User: The target is a phage protein from Gualtarvirus, possibly just one domain of it: MYAYAVVYKDKDGYVEYVKNPDTDSYMLYDNNQTAQKAVSFIKEYYKNLLKPKVITKRRFFKKEIIYERIPDVLRNQYKNILNTITVKKVSIL
The starting design is a 91-residue minibinder: MSLREIIATILRLAKRLRAVFPDIDISVEVGLKDGNGPPEITIEIRAAASEMESPEFREVLRELRELARQNPNVRFRLRLVSDEGVEEISN

A model of the two together, with the target as the first chain:
Amino acid sequence: MYAYAVVYKDKDGYVEYVKNPDTDSYMLYDNNQTAQKAVSFIKEYYKNLLKPKVITKRRFFKKEIIYERIPDVLRNQYKNILNTITVKKVSIL
Amino acid sequence: MSLREIIATILRLAKRLRAVFPDIDISVEVGLKDGNGPPEITIEIRAAASEMESPEFREVLRELRELARQNPNVRFRLRLVSDEGVEEISN
Repeated sequence: MYAYAVVYKDKDGYVEYVKNPDTDSYMLYDNNQTAQKAVSFIKEYYKNLLKPKVITKRRFFKKEIIYERIPDVLRNQYKNILNTITVKKVSIL
Repeated sequence: MSLREIIATILRLAKRLRAVFPDIDISVEVGLKDGNGPPEITIEIRAAASEMESPEFREVLRELRELARQNPNVRFRLRLVSDEGVEEISN
């Protein structure tokens, strides 16, 4: 019996299983197509995290627009997830 | 039943539903708590409300409820998501 999980490779090349961040639970699917939909959703999530955050700072009598981006460590981690995320067929029995 | 046998049973029921309703989406979430709680299984089924009223769907729901009754050491959560809303059922 097989199920389908979503995985990525960490910076050292080891397979990591994606968990639902709200429940901290491993996500399993009964078929590849449903698992691929989950991959697409997770990709959009990480793509959005990589987008620059616009911060408006107020100065004495003028306004500046500053682009804030995430730390390089997290940026590299998210890019790595995006590059390696895939469906893995796993044995249940 | 072991946790693996429970997950396998749920996946067999999922395949049975998909044979009747090809566009149904089924997912199983497995929470392995590192604290003091029992293992948690959440079954999410996304289908049309009309499909959920079918005899085939009702039979799978009955079998899922029986699975939960037979395994009181596992916390089961069933989420039914349709065009009419979300229903949650727990043991």
How does it sit?

Reply: All structures and outcomes here are computed predictions, not assay measurements. The binder's first strand pairs with a target strand, V28 and V30 making backbone hydrogen bonds to target L28 and Y26. Along that binder strand, D25 forms a salt bridge with target K37, and E29 hydrogen-bonds to target N20 and T23. On the binder's first helix, I7, A8 and L11 cover target M1, A3, I92 and L93, while R18 forms a salt bridge with target D30.

User: What does L11R+R12K+D25Q+V28F do?

Reply: It is a much poorer predicted binder, with no reliable pose. Arginine puts a charge where binder L11 meets target M1 and A3, and glutamine removes the charge that pairs with target K37. Either could hurt, but the four changes can't be separated.

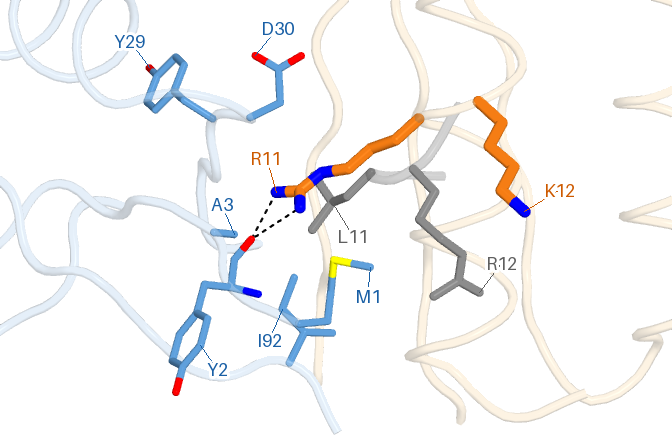
L11R and R12K near target M1, A3 and D30, with old side chains gray, new ones orange and target residues blue. Throughout, dashed lines are the polar contacts of just the one model drawn; the discussion ignores those that don't recur across predictions.

User: How about I24V+V30I+G37I+E84D?

Reply: This is predicted to be neutral, so the starting design stays. Binder I30 keeps the backbone bond to target Y26 and adds packing on target L28, without evident gain. The other changes lie in loops with no lasting target contact.

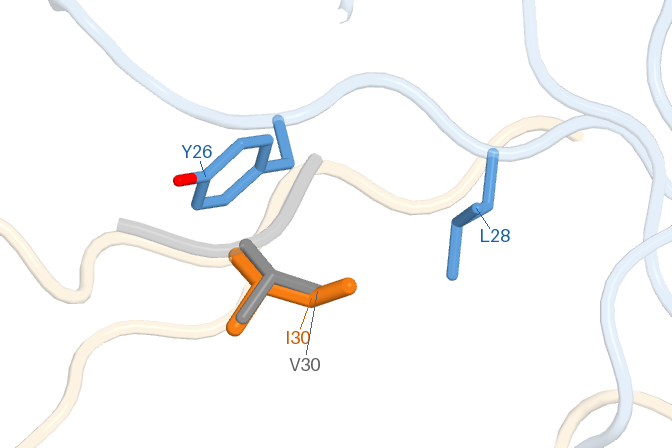
V30I beside target Y26 and L28.

User: And I7R+L11M, both on the helix?

Reply: The pair is predicted to be strongly deleterious, and the model finds no dependable placement. Binder I7 normally rests on target I92, a greasy neighbor that probably suits arginine badly, though methionine's share is unknown.

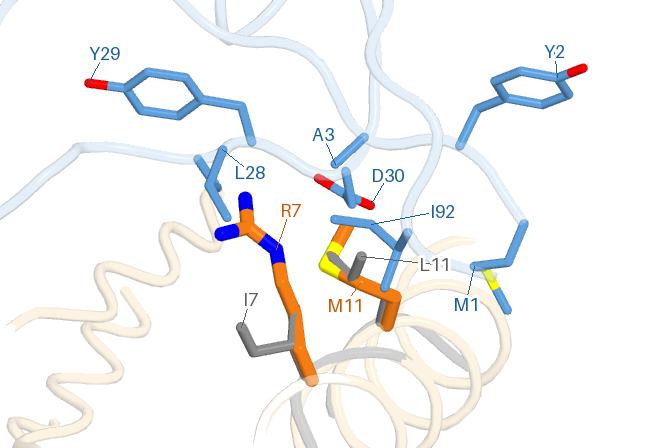
I7R and L11M laid onto the earlier design's pose, near target M1, A3, L28 and I92.

User: What happens with R12F+S27V?

Reply: It is a much better predicted binder and becomes the best design so far. On the helix, F12 lies against target M1, as arginine did. On the strand, serine touched target Y29, while valine reaches target M27 too. Valine favors strands and offers a nonpolar surface, which may explain some of the gain. Binder K15 and R18 also add hydrogen bonds, to the target's D30 backbone and T34 respectively.

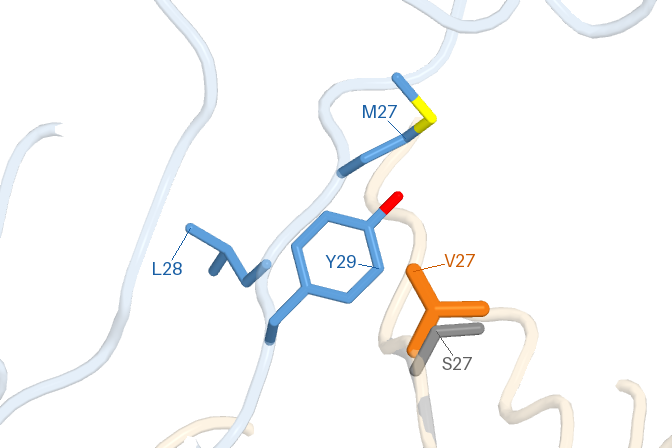
S27V beside target M27, L28 and Y29.

User: Building on that, R4K+R18F?

Reply: This is a far poorer predicted binder, without a trustworthy pose. Lysine keeps the charge of binder R4, near target L93, but phenylalanine can't reproduce R18's salt bridge to target D30 or its hydrogen bond to target T34. That makes R18F the likelier cause.

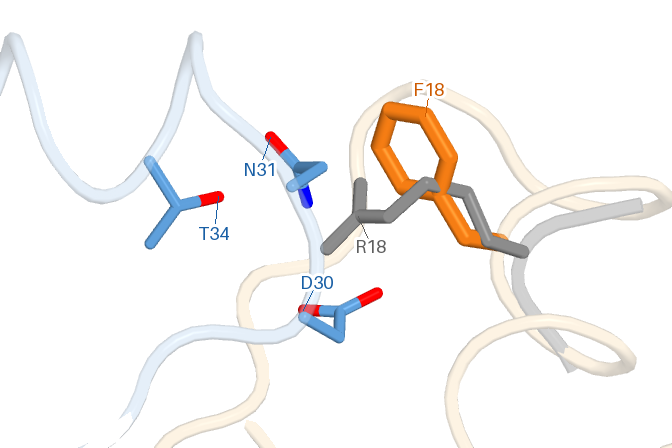
R18F near target D30, N31 and T34.

User: What about T9E+V28I?

Reply: These changes are predicted to be beneficial, and both carry forward into the best design so far. Helix position 9 makes no stable target contact either way, and binder I28 keeps valine's backbone bond to target L28. Binder I26 gains contact with target D30, while binder E29 loses target M27. The contacts don't clearly explain the improvement.

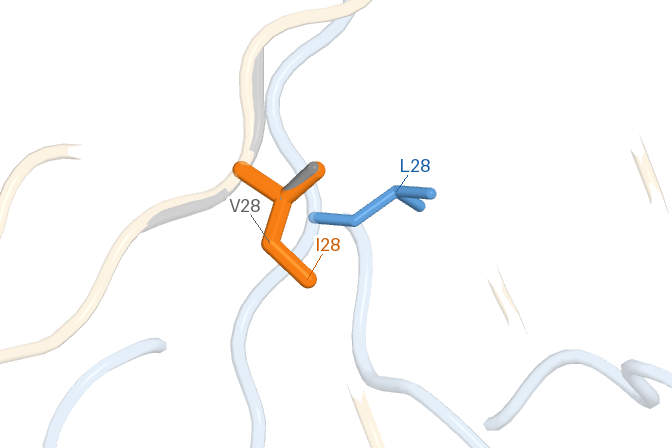
V28I beside target L28.

User: And A8G+I28T?

Reply: That gives a poorer predicted binder. Binder A8 rests on target L93, whereas glycine only grazes target M1 and I92. Threonine preserves the strand's backbone bond, but binder I26 loses target D30. Both changes remove nonpolar surface, and glycine may also loosen the helix.

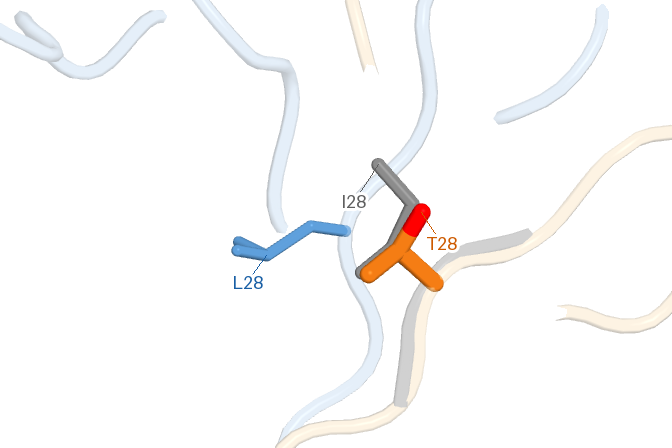
I28T beside target L28.

User: How does I7F+L11F+R18K+I26T fare?

Reply: It is predicted to be highly deleterious. Binder F7 keeps isoleucine's partners, but F11 trades target M1 for target L28 and Y29, and K18 loses the salt bridge to target D30. Although T26 adds hydrogen bonding to that aspartate, binder D25 loses target K37 and sits near D30's like charge. The new contacts apparently can't offset the disrupted charge pairs.

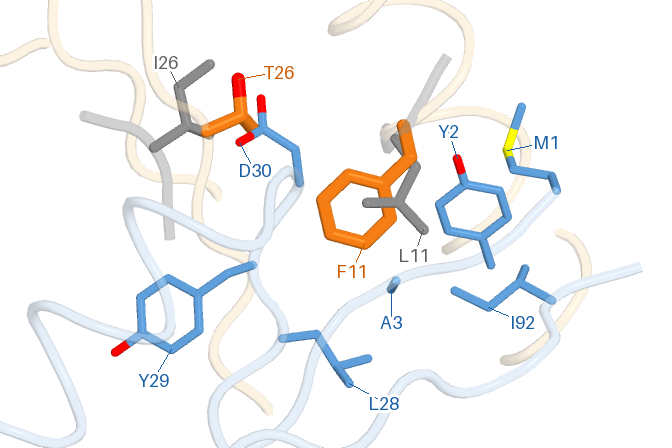
L11F and I26T near target M1, A3, L28, Y29 and D30.

User: What of R4K+L11N+D25N+E29F?

Reply: It is a much poorer predicted binder, and its placement is uncertain. Asparagine at 11 brings a polar group to target M1, A3 and I92. Binder N25 lacks the charge for target K37, and F29 can't hydrogen-bond to target N20 and T23. Any of these might contribute.

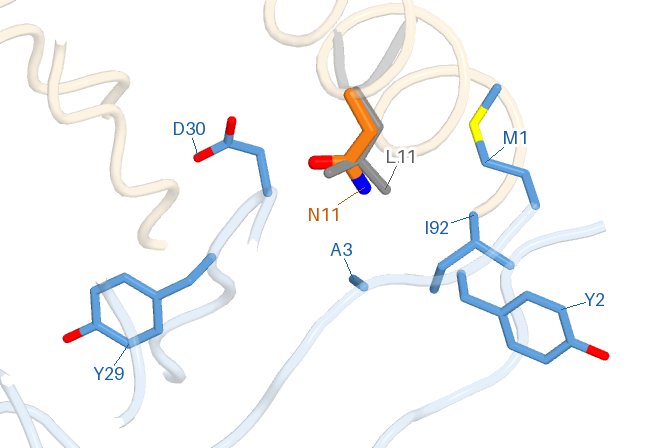
L11N laid onto the earlier design's pose, near target M1, A3, D30 and I92.

User: And L11Y+R18L+V27L+E29Y?

Reply: The set is predicted to be severely deleterious, with no convincing pose. Tyrosine may be too bulky for binder L11's site, and leucine at 18 can't pair with target D30. The two strand changes cloud the attribution further.

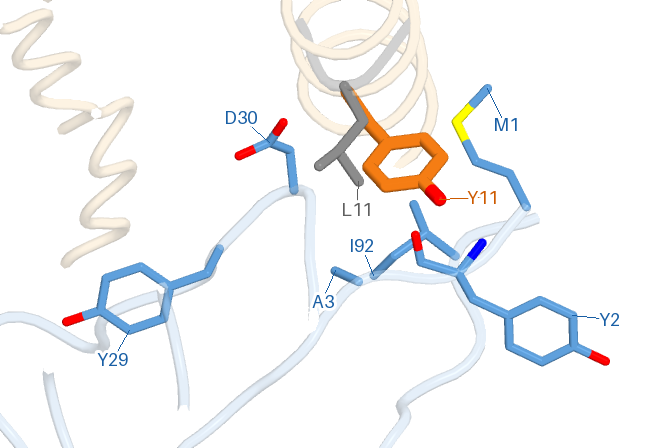
L11Y laid onto the earlier design's pose, near target M1, A3, D30 and I92.

User: What does L11F+V30M give?

Reply: It gives a far poorer predicted binder. Binder M30 retains the backbone bond to target Y26 and reaches target L28. F11 again leaves target M1 for target L28 and Y29, while binder E5, A14 and V27 lose target L93, D30 and M27 respectively. Perhaps the ring displaces the helix.

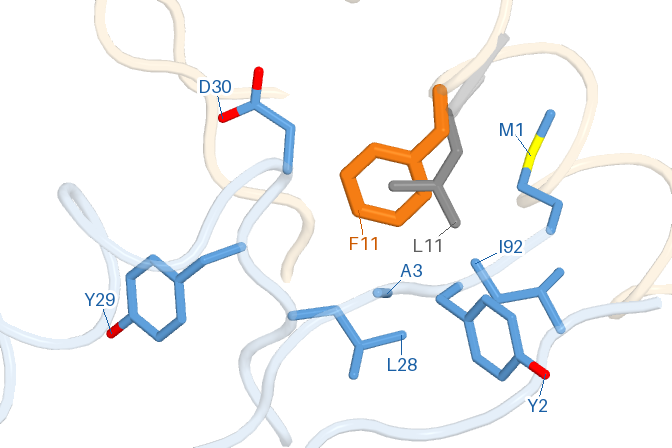
L11F among target M1, A3, L28, Y29, D30 and I92.

User: How about E29S+L32I?

Reply: This is predicted to be strongly deleterious. Serine loses binder E29's hydrogen bonds to target N20 and T23 and only skims the target strand. In the following loop, binder I32 loses leucine's faint contact with target Y26. This end of the strand seems left with little to hold it.

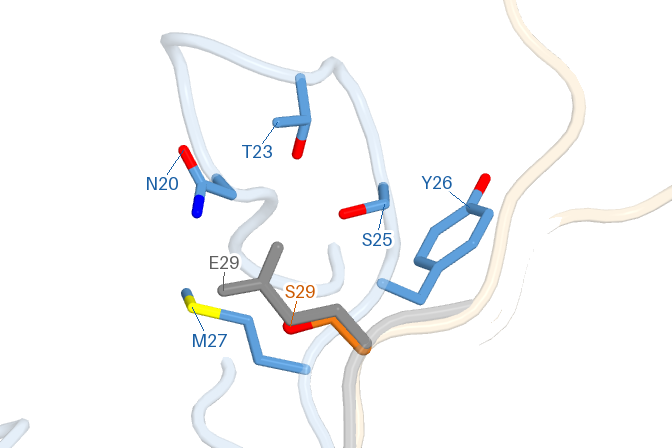
E29S near target N20, T23, S25, Y26 and M27.

User: And E5R+F12Y+A14R+R18Q, all on the helix?

Reply: It is a much poorer predicted binder that settles into no reliable pose. Glutamine removes binder R18's salt bridge to target D30. Arginine at 14 might seem a substitute, but it could crowd a spot where alanine already touches that aspartate. No single change is isolated.

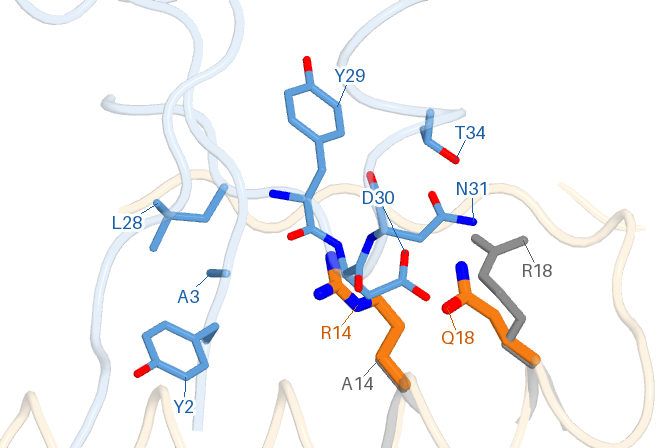
R18Q and A14R laid onto the earlier design's pose, near target D30, N31 and T34.

User: What about F12I+E29R?

Reply: The pair is predicted to be deleterious. Binder I12 sits against target M1, which phenylalanine only brushes in the best design so far. R29, however, gives up the hydrogen bonds to target N20 and T23 for glancing contacts, plausibly the greater effect.

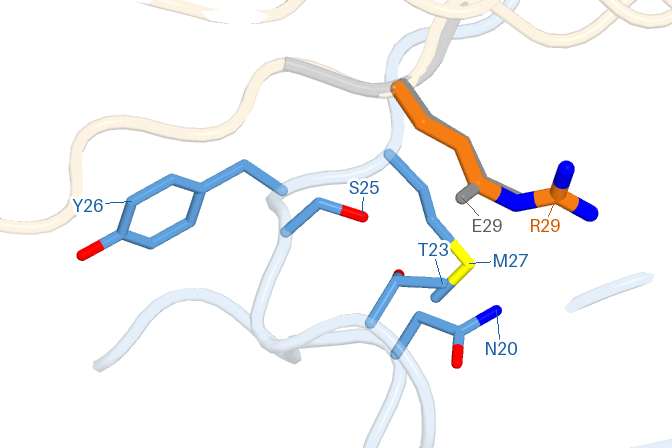
E29R near target N20, T23, S25, Y26 and M27.

User: And F12R+N36D?

Reply: This trial is predicted to be neutral, and neither change is kept. Both residues at binder position 12 just brush target M1, and loop position 36 makes no lasting contact. Restoring arginine at no apparent cost suggests that S27V drove the earlier gain from R12F+S27V.

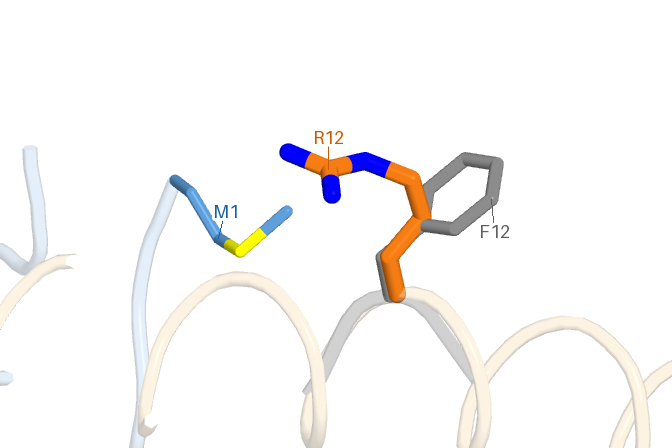
F12R beside target M1.

User: What does F12R+E29F+G31L+L32E do?

Reply: It is a better predicted binder, and all four changes enter the best design so far. Binder F29 trades the hydrogen bonds to target N20 and T23 for packing on target M27, a good partner for a ring. L31 lies against target D24 and S25, where glycine made scant contact. E32 hydrogen-bonds to target Y26, binder V30 now leans on that tyrosine, and R12 rests on target M1. The strand appears to grip over a longer stretch, though no change earns the credit alone.

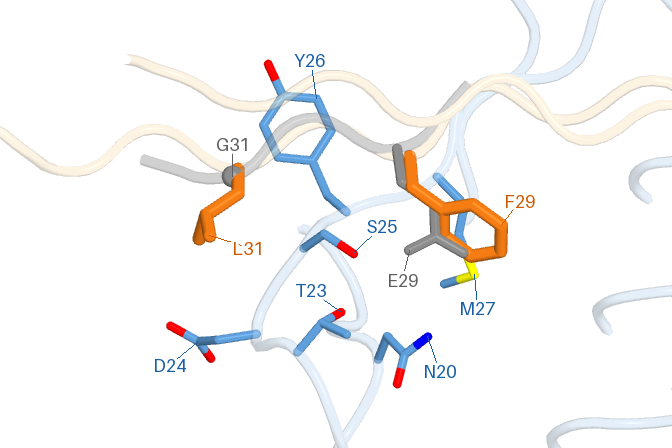
E29F and G31L near target N20, T23, D24, S25, Y26 and M27.

User: From there, L11V+R18K?

Reply: Though conservative, these changes make a poorer predicted binder. The shorter valine no longer reaches target A3, and lysine forms no salt bridge with target D30. Binder E5 and I7 also lose target L93 and I92, despite gains by binder A8 and K15. Reach and shape seem to matter beyond hydrophobicity or charge.

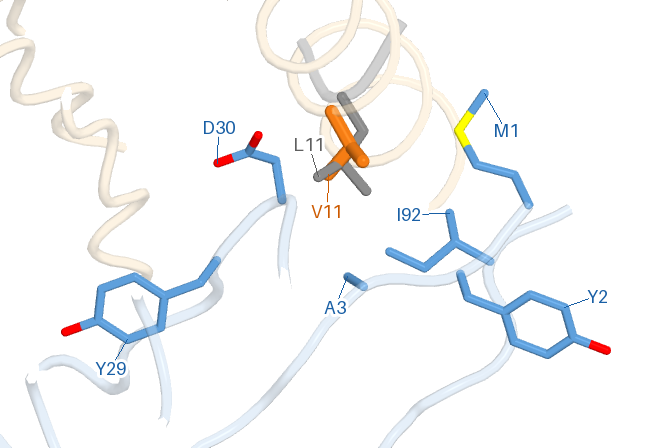
L11V near target M1, A3, D30 and I92.

User: And L11F+E32K?

Reply: This is predicted to be highly deleterious. Binder F11 once more shifts away from target M1, and K32 loses glutamate's hydrogen bond and packing with target Y26. Binder R4, V27 and V30 lose contacts too, so both helix and strand appear disturbed.

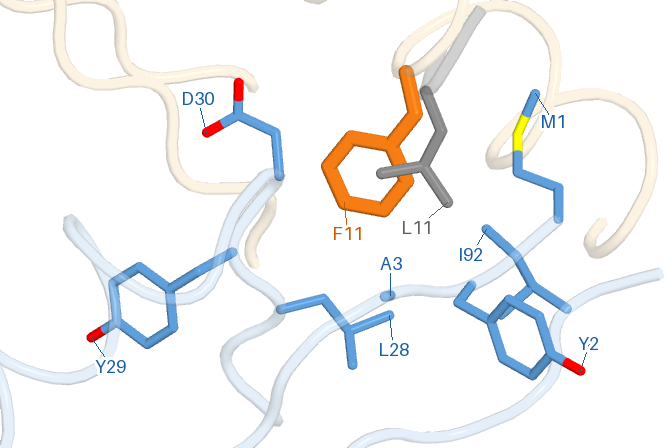
L11F among target M1, A3, L28, Y29, D30 and I92.

User: Which design is best overall?

Reply: The one carrying T9E+S27V+V28I+E29F+G31L+L32E, with position 12 back to arginine. It is a much better predicted binder than the start, with a confidently modelled interface.
Its sequence is: MSLREIIAEILRLAKRLRAVFPDIDIVIFVLEKDGNGPPEITIEIRAAASEMESPEFREVLRELRELARQNPNVRFRLRLVSDEGVEEISN

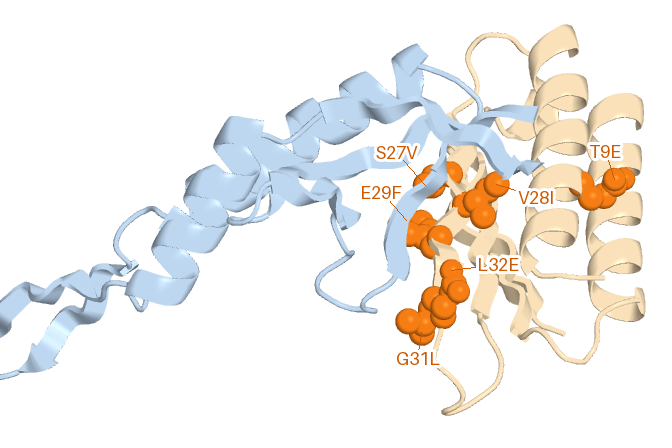
The final complex, with the target pale blue, the binder pale orange and side chains that differ from the start as orange spheres.

User: What does this target want from a binder?

Reply: The predictions favor a strand paired to target L28 and Y26 through the backbone of binder positions 28 and 30, with isoleucine and valine there. Alongside, they favor nonpolar V27 and F29 over target M27 and Y29, L31 against target D24 and S25, and E32 bonding to target Y26. Position 29 seems to need a real partner: glutamate has one, as does phenylalanine with its new neighbors, while serine and arginine find little.

On the binder's helix, they favor I7, A8 and L11 over the nonpolar patch of target M1, A3, I92 and L93, while position 12 accepts arginine or phenylalanine. Two charge pairs complete the interface: binder R18 with target D30, and binder D25 with target K37.

Every variant replacing binder L11 or R18 is a poorer predicted binder, although none changes either alone. The predictions therefore argue against larger, smaller or polar residues at 11, against even lysine at 18, and, more tentatively, against neutralizing D25 or reversing the charge at 32.